The target is a (2Fe-2S) ferredoxin domain-containing protein from Eubacteriales. The site addressed by this antibody Fv spans helices, strands and the loops that join them.

Target sequence: MEISVCVGSSCFLRGAPQVLEALQREIASHRLEQKVILKGSFCLNSCTRGVTVVLDQQVFTGVLPEAVPELFLSHVLAKLALQ

Starting Fv: VH: EVQLVQSGAEVKKPGASVKVSCKASGYTITDHEMYWVRQAPGQGLEWIGEIDPEDGETNFNEKFKSRATLTVDTSTSTAYLELSSLRSEDTAVYYCARGKTLDYWGQGTLVTVSS VL: DIQMTQSPSSLSASVGDRVTITCKASQNINKYLAWFQQKPGKAPKGLIYSAWLLMSGVPSRFSGSGSGTDFTLTISSLQPEDFATYYCQQFSGDSLTFGQGTKVEIK

Backbone model:
């Protein structure tokens, strides 16, 4: 599973480094380092709405660091369990 | 697709000025700061300054502050760097790049300053 | 002003070699560091952002590590297309500063 995080300058101002750190922490705490890969990408057109995160082809905008655990549970852990 | 397309190469004499353009497409120019970076032949990258296109605020590398002017024409989505009182040491490729993370770069503009 | 010091300034290596390039900041920049690759006549290309984050489309043989003042770019198995100049760039302070570059040459 690939997770992409926008690293454009607008997303950096809105907390992209903190979102990345939170995602790393979730991956490590669930021992998913070999199943989940983090990548950077440029925002397409909408960096002004906050941090954009792509989880297995699904786009989430306005992601805050504190929302990452729930997002990870509902869209990463749930999808891996369905395999 | 985000693109930054710069004006063509220039040859100038010492003491002249040069104005390099950078046309942005694929995004709204006022959403991101524009950065300017140069590279002298065989040398590394050097930051010149940046402009916030929304309010026109600029920040410069102190080395260039007295000679560099940054502007943006939002109606044409074009950023400009003007460098005055040119010297041979100003011979370089000049780049525009988007945002503090320099996520997209123009193709570069060679400015040659020769006596 | 935050000074960035790259090491080495140049290196010669063979295809398949492991290459390590270091970058040192004059003060703590947390993880606000990017690595760029530049080929002759081209604009720089971002490889790694936030010290460790591999950009989409960049081969997995590239990796980055470090925090604070000491940072490393590693190419695990050098390929012919990797012969280029590499720059680190900090974006923590009010100014941008680059390392002086590391030229990676064949042999």
């Amino acid at each position: 599973m690939e997770i992409s995080v926008c690293v454009g300058s607008s997303c950096f101002l809105r907390g992209a480094p903190q979102v990345l750190e939170a995602l790393q922490r979730e991956i490590a705490s669930h021992r998913l380092e070999q199943k989940v890969i983090l990548k950077g990408s440029f925002c397409l057109n909408s960096c002004t709405r906050g941090v954009t995160v792509v989880l297995d082809q699904q786009v989430f905008t306005g992601v805050l660091p504190e929302a990452v655990p729930e997002l990870f549970l509902s869209h990463v852990l749930a999808k891996l369990a369905l395999q | 697709e985000v693109q930054l397309v710069q004006s063509g190469a220039e040859v100038k004499k010492p003491g002249a000025s040069v104005k390099v353009s950078c046309k942005a497409s694929g995004y709204t120019i006022t959403d991101h700061e524009m950065y300017w970076v140069r590279q002298a032949p065989g040398q590394g990258l050097e930051w010149i300054g940046e402009i916030d296109p929304e309010d026109g605020e600029t920040n410069f590398n102190e080395k260039f502050k007295s000679r560099a002017t940054l502007t943006v024409d939002t109606s044409t989505s074009t950023a400009y760097l003007e460098l005055s009182s040119l010297r041979s040491e100003d011979t370089a490729v000049y780049y525009c790049a988007r945002g503090k993370t320099l996520d997209y770069w123009g193709q570069g503009t060679l400015v040659t300053v020769s006596s | 002003d935050i000074q960035m010091t790259q090491s080495p300034s140049s290196l010669s290596a063979s295809v398949g070699d492991r290459v390590t390039i270091t970058c040192k900041a004059s003060q703590n920049i947390n993880k606000y560091l990017a690595w760029f690759q530049q080929k002759p006549g081209k604009a720089p290309k971002g490889l790694i952002y936030s010290a460790w984050l591999l950009m989409s489309g960049v081969p997995s043989r590239f990796s980055g590590s470090g925090s604070g003042t000491d940072f490393t770019l590693t190419i695990s198995s050098l390929q012919p297309e990797d012969f280029a100049t590499y720059y680190c760039q900090q974006f923590s302070g009010d100014s941008l500063t680059f390392g002086q570059g590391t030229k990676v040459e064949i042999k």

Numbering is sequential along each chain. Binder residues are marked HC (heavy chain) or LC (light chain), and unmarked residues belong to the target. At the start, CDR-H3 meets V7, F12 and F42, while CDR-L2 lies along L38 to F42 and reaches the helix bearing L20.

All structures and effects described here are computed by a structural model, so they are plausible predictions that no measurement has confirmed. Each step mutates the reference, the best design so far, and is compared with it.

## Step 1: HC D103A, LC K31Y, LC W52L

HC D103 rests against F42, LC K31 grazes Q24, and LC W52 covers L20, Q24 and L38. Mutating them together is predicted to diminish binding sharply. The variant has no reliable placement on the target, so contacts cannot explain the loss. The starting design remains the reference.

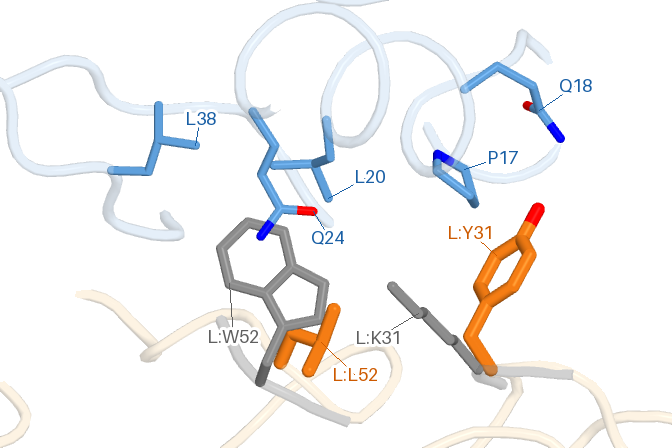
LC W52L and LC K31Y are overlaid on the reference pose near L20, Q24 and L38, with old side chains gray, new ones orange and target residues blue. In every panel, a dashed line is a polar contact in that particular model; the description keeps to bonds found in a majority of the models.

## Step 2: HC D103E, LC L54E

HC D103 touches F42, while LC L54 lies against K39 and shares a backbone hydrogen bond with G40. Predicted affinity increases, and both mutations are carried forward.

HC E103 keeps F42, adds G8, and hydrogen bonds to the backbone and side chain of S9. LC E54 retains the G40 bond and forms a salt bridge with K39, although LC S56 loses a bond to G40. The longer acid probably brings S9 within reach, and a negative charge suits the lysine, but their contributions cannot be separated.

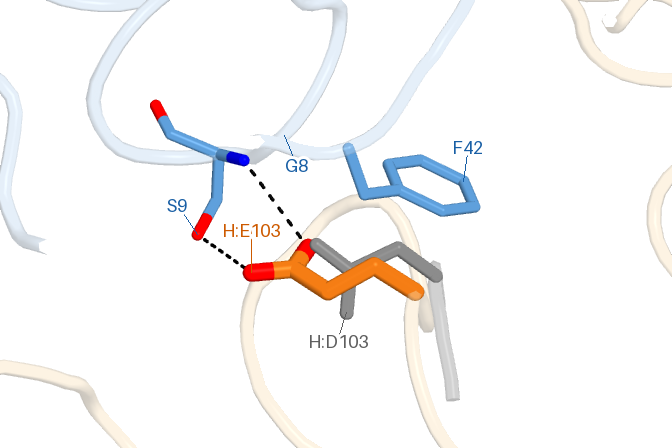
HC D103E is shown with G8, S9 and F42.

## Step 3: HC Y27P, HC G99A, LC Y32F

HC Y27 has no lasting target contact, HC G99 skims S9, and LC Y32 sits against P17. This variant ranks far worse.

HC P27 grazes L44, HC A99 presses on S9, and LC F32 contacts F12 in place of P17. HC K100 gains a backbone bond to S9, but HC T101 and HC E103 lose bonds there, and HC T101 leaves F12. The added methyl group may disturb CDR-H3, though the proline or the missing tyrosine hydroxyl could also matter.

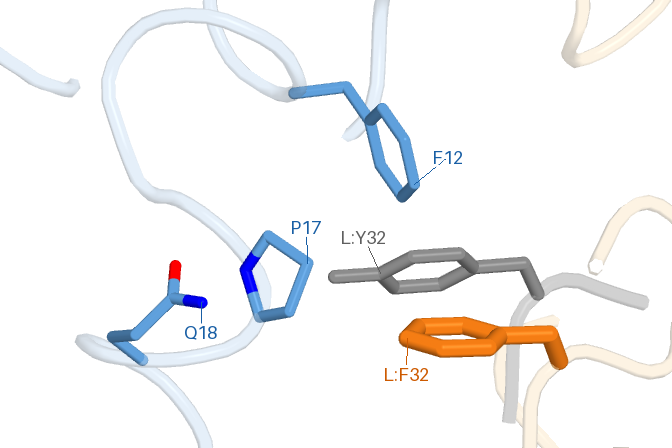
LC Y32F is shown with F12, P17 and Q18.

## Step 4: HC Y104F, LC L53P, LC F91M

HC Y104 contacts F42, LC L53 spans L20 and L38 to G40, and LC F91 meets F12. Predicted binding is reduced.

HC F104 has no stable contact, LC P53 keeps only L20, and LC M91 still meets F12. The K39 salt bridge and the HC E103 contact with G8 disappear, while CDR-L1 gains contacts with Q18 and E21. Proline is a plausible cause, since it reaches less far than leucine and constrains the backbone beside the target strand.

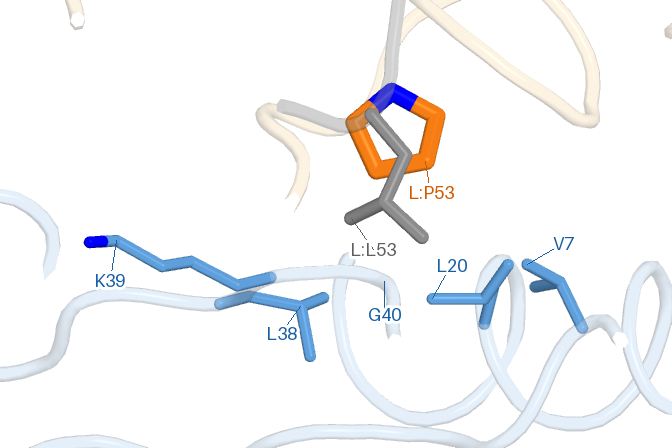
LC L53P is shown with L20, L38, K39 and G40.

## Step 5: HC G99R, HC E103T, LC M55P

HC G99 lies at the edge of S9, HC E103 bonds to S9 and touches G8 and F42, and LC M55 nestles among V7, G40, S41 and F42. Predicted affinity decreases steeply.

The model cannot place this variant with confidence. Crowding by arginine, loss of the acid's reach and a proline in CDR-L2 are all possible causes, but there are no contacts to test them against.

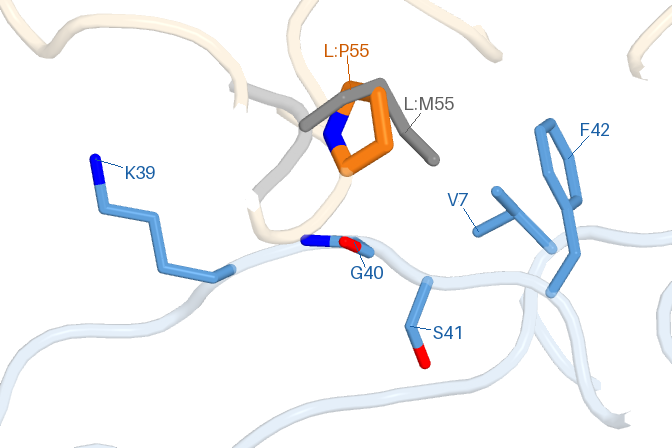
LC M55P is overlaid on the reference pose near V7, G40, S41 and F42.

## Step 6: HC H32Q, HC G99N

HC H32 hydrogen bonds to S10, and HC G99 lightly touches S9. The pair of mutations ranks worse.

HC Q32 only brushes S10 and N45. HC N99 settles against S9, while HC E103 loses G8 and its bond to the S9 side chain. As in step 3, a side chain at HC 99 may gain contact at a neighbor's expense, and the lost S10 bond may add to the cost.

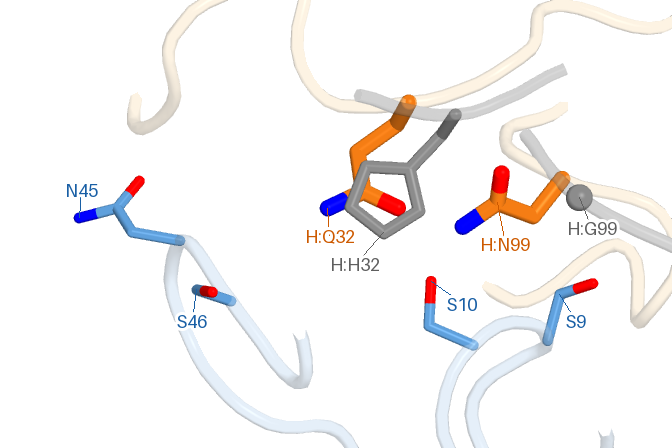
HC H32Q and HC G99N are shown with S9, S10 and N45.

## Step 7: HC G99Q, HC Y104T, LC F91Y

In the reference, HC G99 skims S9, HC Y104 meets F42, and LC F91 meets F12. The combination is predicted to diminish binding.

HC Q99 contacts G8 and S9, HC T104 makes no lasting contact, and LC Y91 shifts to L13. HC T101 and HC E103 both lose their bonds to the S9 backbone, and HC T101 also leaves F12. Crowding near S9 and poorer coverage of F12 are reasonable explanations.

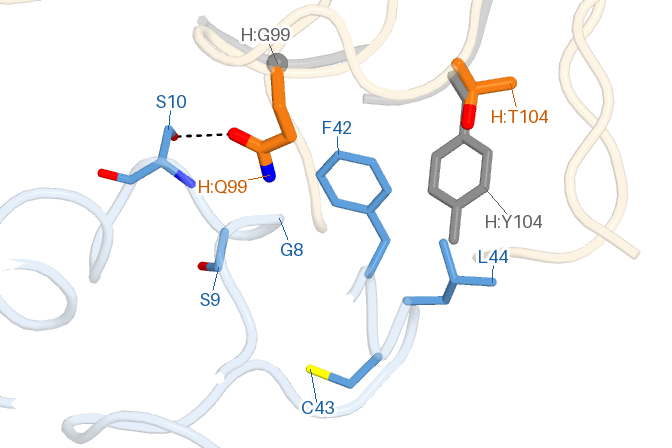
HC G99Q and HC Y104T are shown with G8, S9 and F42.

## Step 8: LC N30G, LC S50L, LC F91M

LC N30 has no stable target contact, LC S50 just reaches F12 and L20, and LC F91 rests on F12. Predicted binding is improved, and this variant becomes the reference.

LC L50 packs against F12 and P17, LC M91 keeps F12, and LC G30 stays out of contact. The HC G26 backbone also gains a bond to N45. Leucine probably fills a hydrophobic space that serine leaves open, although it is not tested alone. The presence of LC F91M here suggests that the loss in step 4 comes from its companions.

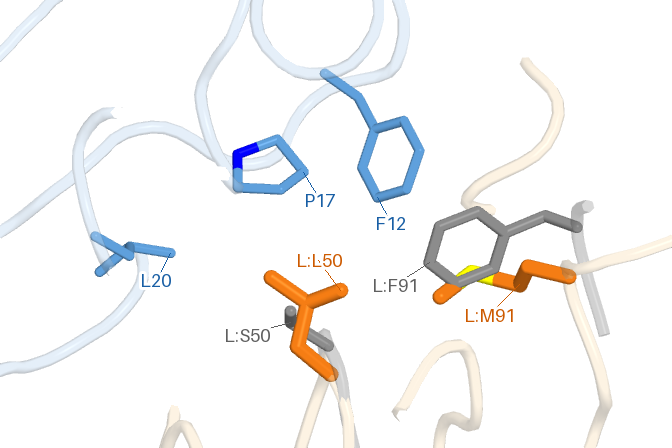
LC S50L and LC F91M are shown with F12, P17 and L20.

## Step 9: HC T101S, HC E103H, LC M55N

HC T101 bonds to the backbones of V7 and S9 and touches F12. HC E103 engages G8, S9 and F42, and LC M55 covers V7 and G40 to F42. Predicted binding is greatly reduced.

HC S101 keeps only the V7 bond, while HC H103 and LC N55 keep only F42. HC H32 also loses its S10 bond, and LC Y32 leaves F12. The loss likely reflects weaker polar and hydrophobic contacts together.

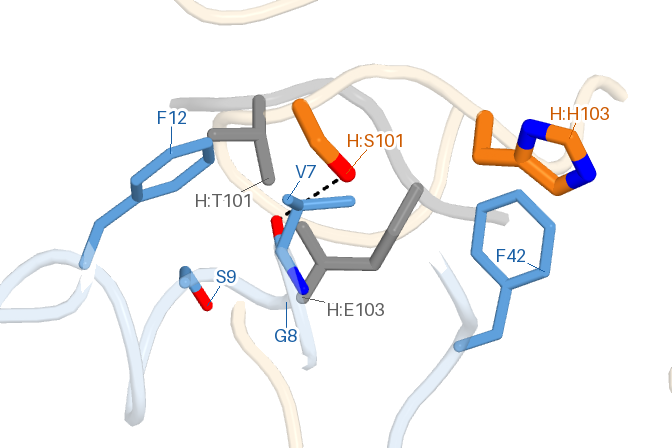
HC T101S and HC E103H are shown with V7, S9, F12 and F42.

## Step 10: HC Y27R, LC W52I, LC S95K

HC Y27 now grazes N45, LC W52 covers L20, Q24 and L38, and LC S95 has no lasting contact. These mutations are predicted to boost binding, and all enter the reference.

LC I52 only brushes L20 and Q24, and neither HC R27 nor LC K95 holds a target contact. Elsewhere, HC H32 closes on S9 and S10 and the HC K100 backbone bonds to S9, while HC G26 loses its N45 bond and HC Y104 leaves F42. Contacts at the mutated positions do not explain the gain, which may be indirect.

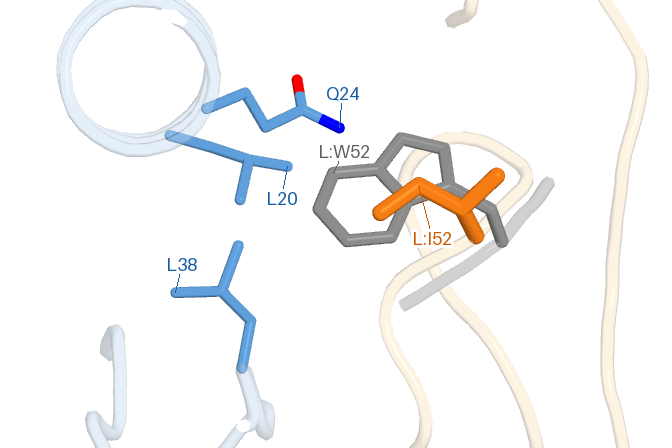
LC W52I is shown with L20, Q24 and L38.

## Step 11: HC K100T, LC L50Y, LC I52V

HC K100 touches F12 and bonds to S9 through its backbone. LC L50 sits among F12, P17 and L20, and LC I52 skims L20 and Q24. The variant ranks much worse.

HC T100 preserves its predecessor's contacts, LC Y50 does so and adds V7, and LC V52 grazes only Q24. LC S56 loses a bond to G40. These small changes do not readily explain so large a drop, though the bulky tyrosine might shift CDR-L2.

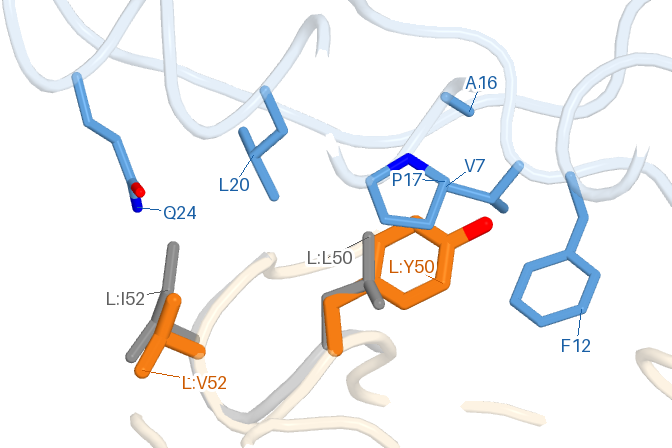
LC L50Y and LC I52V are shown with V7, F12, P17, L20 and Q24.

## Step 12: HC T101I, HC E103D, LC K95S

HC T101 bonds to V7 and S9 and touches F12, HC E103 engages G8, S9 and F42, and LC K95 has no stable contact. There is a large decrease in predicted affinity.

HC I101 lies against G8, S9 and F12 without hydrogen bonding. HC D103 keeps F42 and the S9 bonds but packs less widely, and LC S95 remains out of contact. HC K100 loses its hold on S9 and F12. Removing the threonine hydroxyl is a likely contributor, because isoleucine cannot satisfy the polar groups it covers.

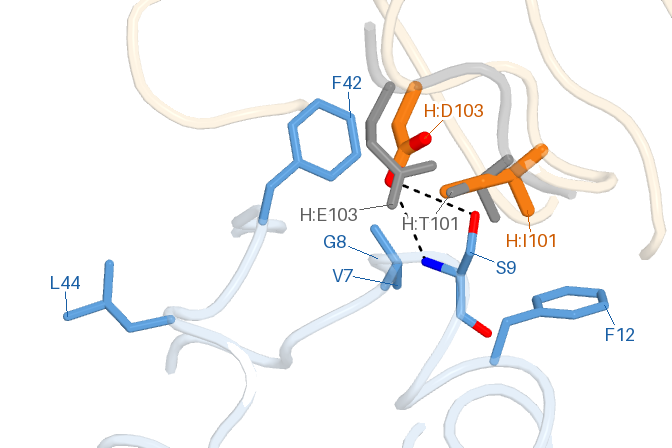
HC T101I and HC E103D are shown with V7, G8, S9, F12 and F42.

## Step 13: LC L53I, LC S56T

LC L53 spans L20 and L38 to G40, while LC S56 bonds to the G40 backbone through its own backbone and side chain. Predicted binding is strongly reduced.

LC I53 keeps only L20 and K39. LC T56 touches K39 and retains the backbone pairing, but loses the side-chain bond. LC L50 also leaves F12 and L20, and LC Y32 loses its Q18 bond. Both new residues branch at the beta carbon, and bulk so near the backbone may prevent CDR-L2 from seating closely.

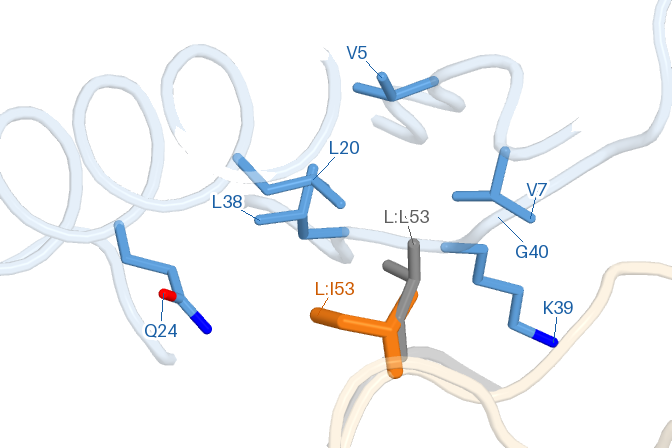
LC L53I is shown with L20, L38, K39 and G40.

## Step 14: HC G99N, LC Y32L, LC L50Q

HC G99 skims S9, LC Y32 contacts F12 and P17 and bonds to Q18, and LC L50 meets F12, P17 and L20. Together, the mutations are predicted to diminish binding greatly.

HC N99 presses on S9, while HC H32 loses S9 and S10. LC L32 keeps only F12, and LC Q50 keeps only P17 and L20. Crowding near S9 probably combines with a poorer fit to the hydrophobic patch.

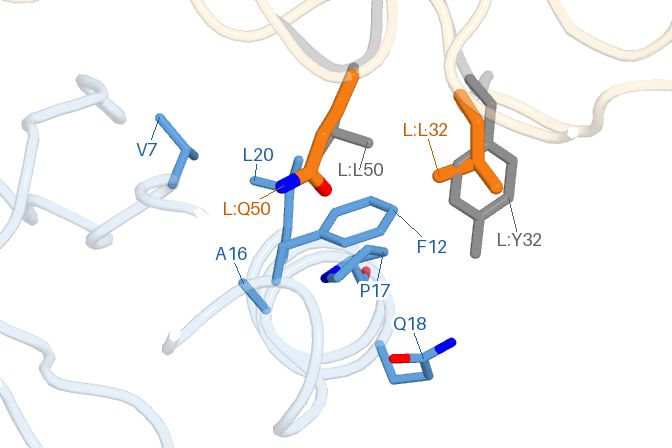
LC L50Q and LC Y32L are shown with F12, P17, Q18 and L20.

## Step 15: HC R98Y, LC Y49R

HC R98 has no lasting target contact, while the framework residue LC Y49 lies against V7 and F42. This design ranks far worse.

HC Y98 also stays out of contact, and LC R49 keeps only V7. HC K100 gains L13, but HC T101 loses some bonding to S9 and LC Y32 loses its Q18 bond. A charge may be poorly suited to this nonpolar spot, and HC R98 may help shape CDR-H3.

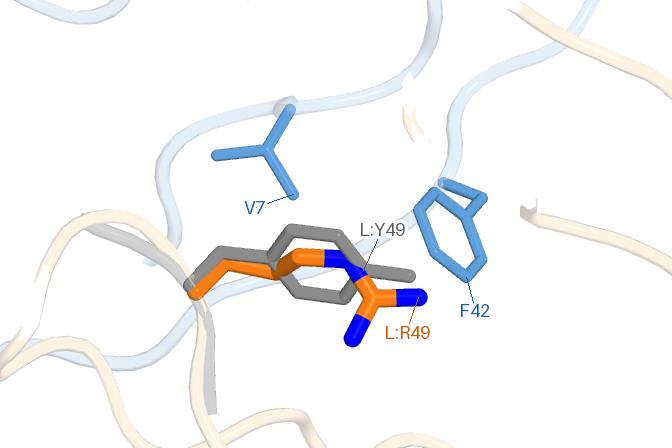
LC Y49R is shown with V7 and F42.

## What the target wants

The best design is the reference from step 10, which ranks far better than the start and has a moderately confident predicted interface. It carries HC Y27R, HC D103E, LC N30G, LC S50L, LC W52I, LC L54E, LC F91M and LC S95K.

Final Fv: VH: EVQLVQSGAEVKKPGASVKVSCKASGRTITDHEMYWVRQAPGQGLEWIGEIDPEDGETNFNEKFKSRATLTVDTSTSTAYLELSSLRSEDTAVYYCARGKTLEYWGQGTLVTVSS VL: DIQMTQSPSSLSASVGDRVTITCKASQNIGKYLAWFQQKPGKAPKGLIYLAILEMSGVPSRFSGSGSGTDFTLTISSLQPEDFATYYCQQMSGDKLTFGQGTKVEIK

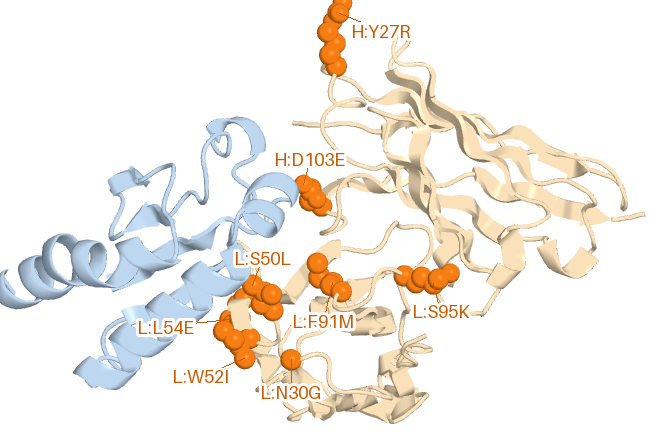
The final complex has the target in pale blue, the binder in pale orange, and side chains that differ from the start as orange spheres.

Because mutations come in groups, preferences at single positions are inferences. Along V7 to S10, the predictions favor well-placed hydrogen bonding groups: threonine at HC 101, glutamate at HC 103 and histidine at HC 32, assisted by the HC K100 backbone. They also favor glycine at HC 99, where every variant with a side chain ranks worse.

Around F12, P17 and L20, they favor leucine at LC 50 and tyrosine at LC 32, which also bonds to Q18, with methionine accepted at LC 91. Along L38 to F42, they favor leucine at LC 53, an acid at LC 54 facing K39, methionine at LC 55 and serine at LC 56, with LC Y49 covering V7 and F42. Tryptophan at LC 52 appears dispensable.

The predictions argue against proline at LC 53 or LC 55, beta branching at LC 53 and LC 56, tyrosine or glutamine at LC 50, and arginine at LC 49. They also discourage added packing that costs hydrogen bonds to S9 or G40.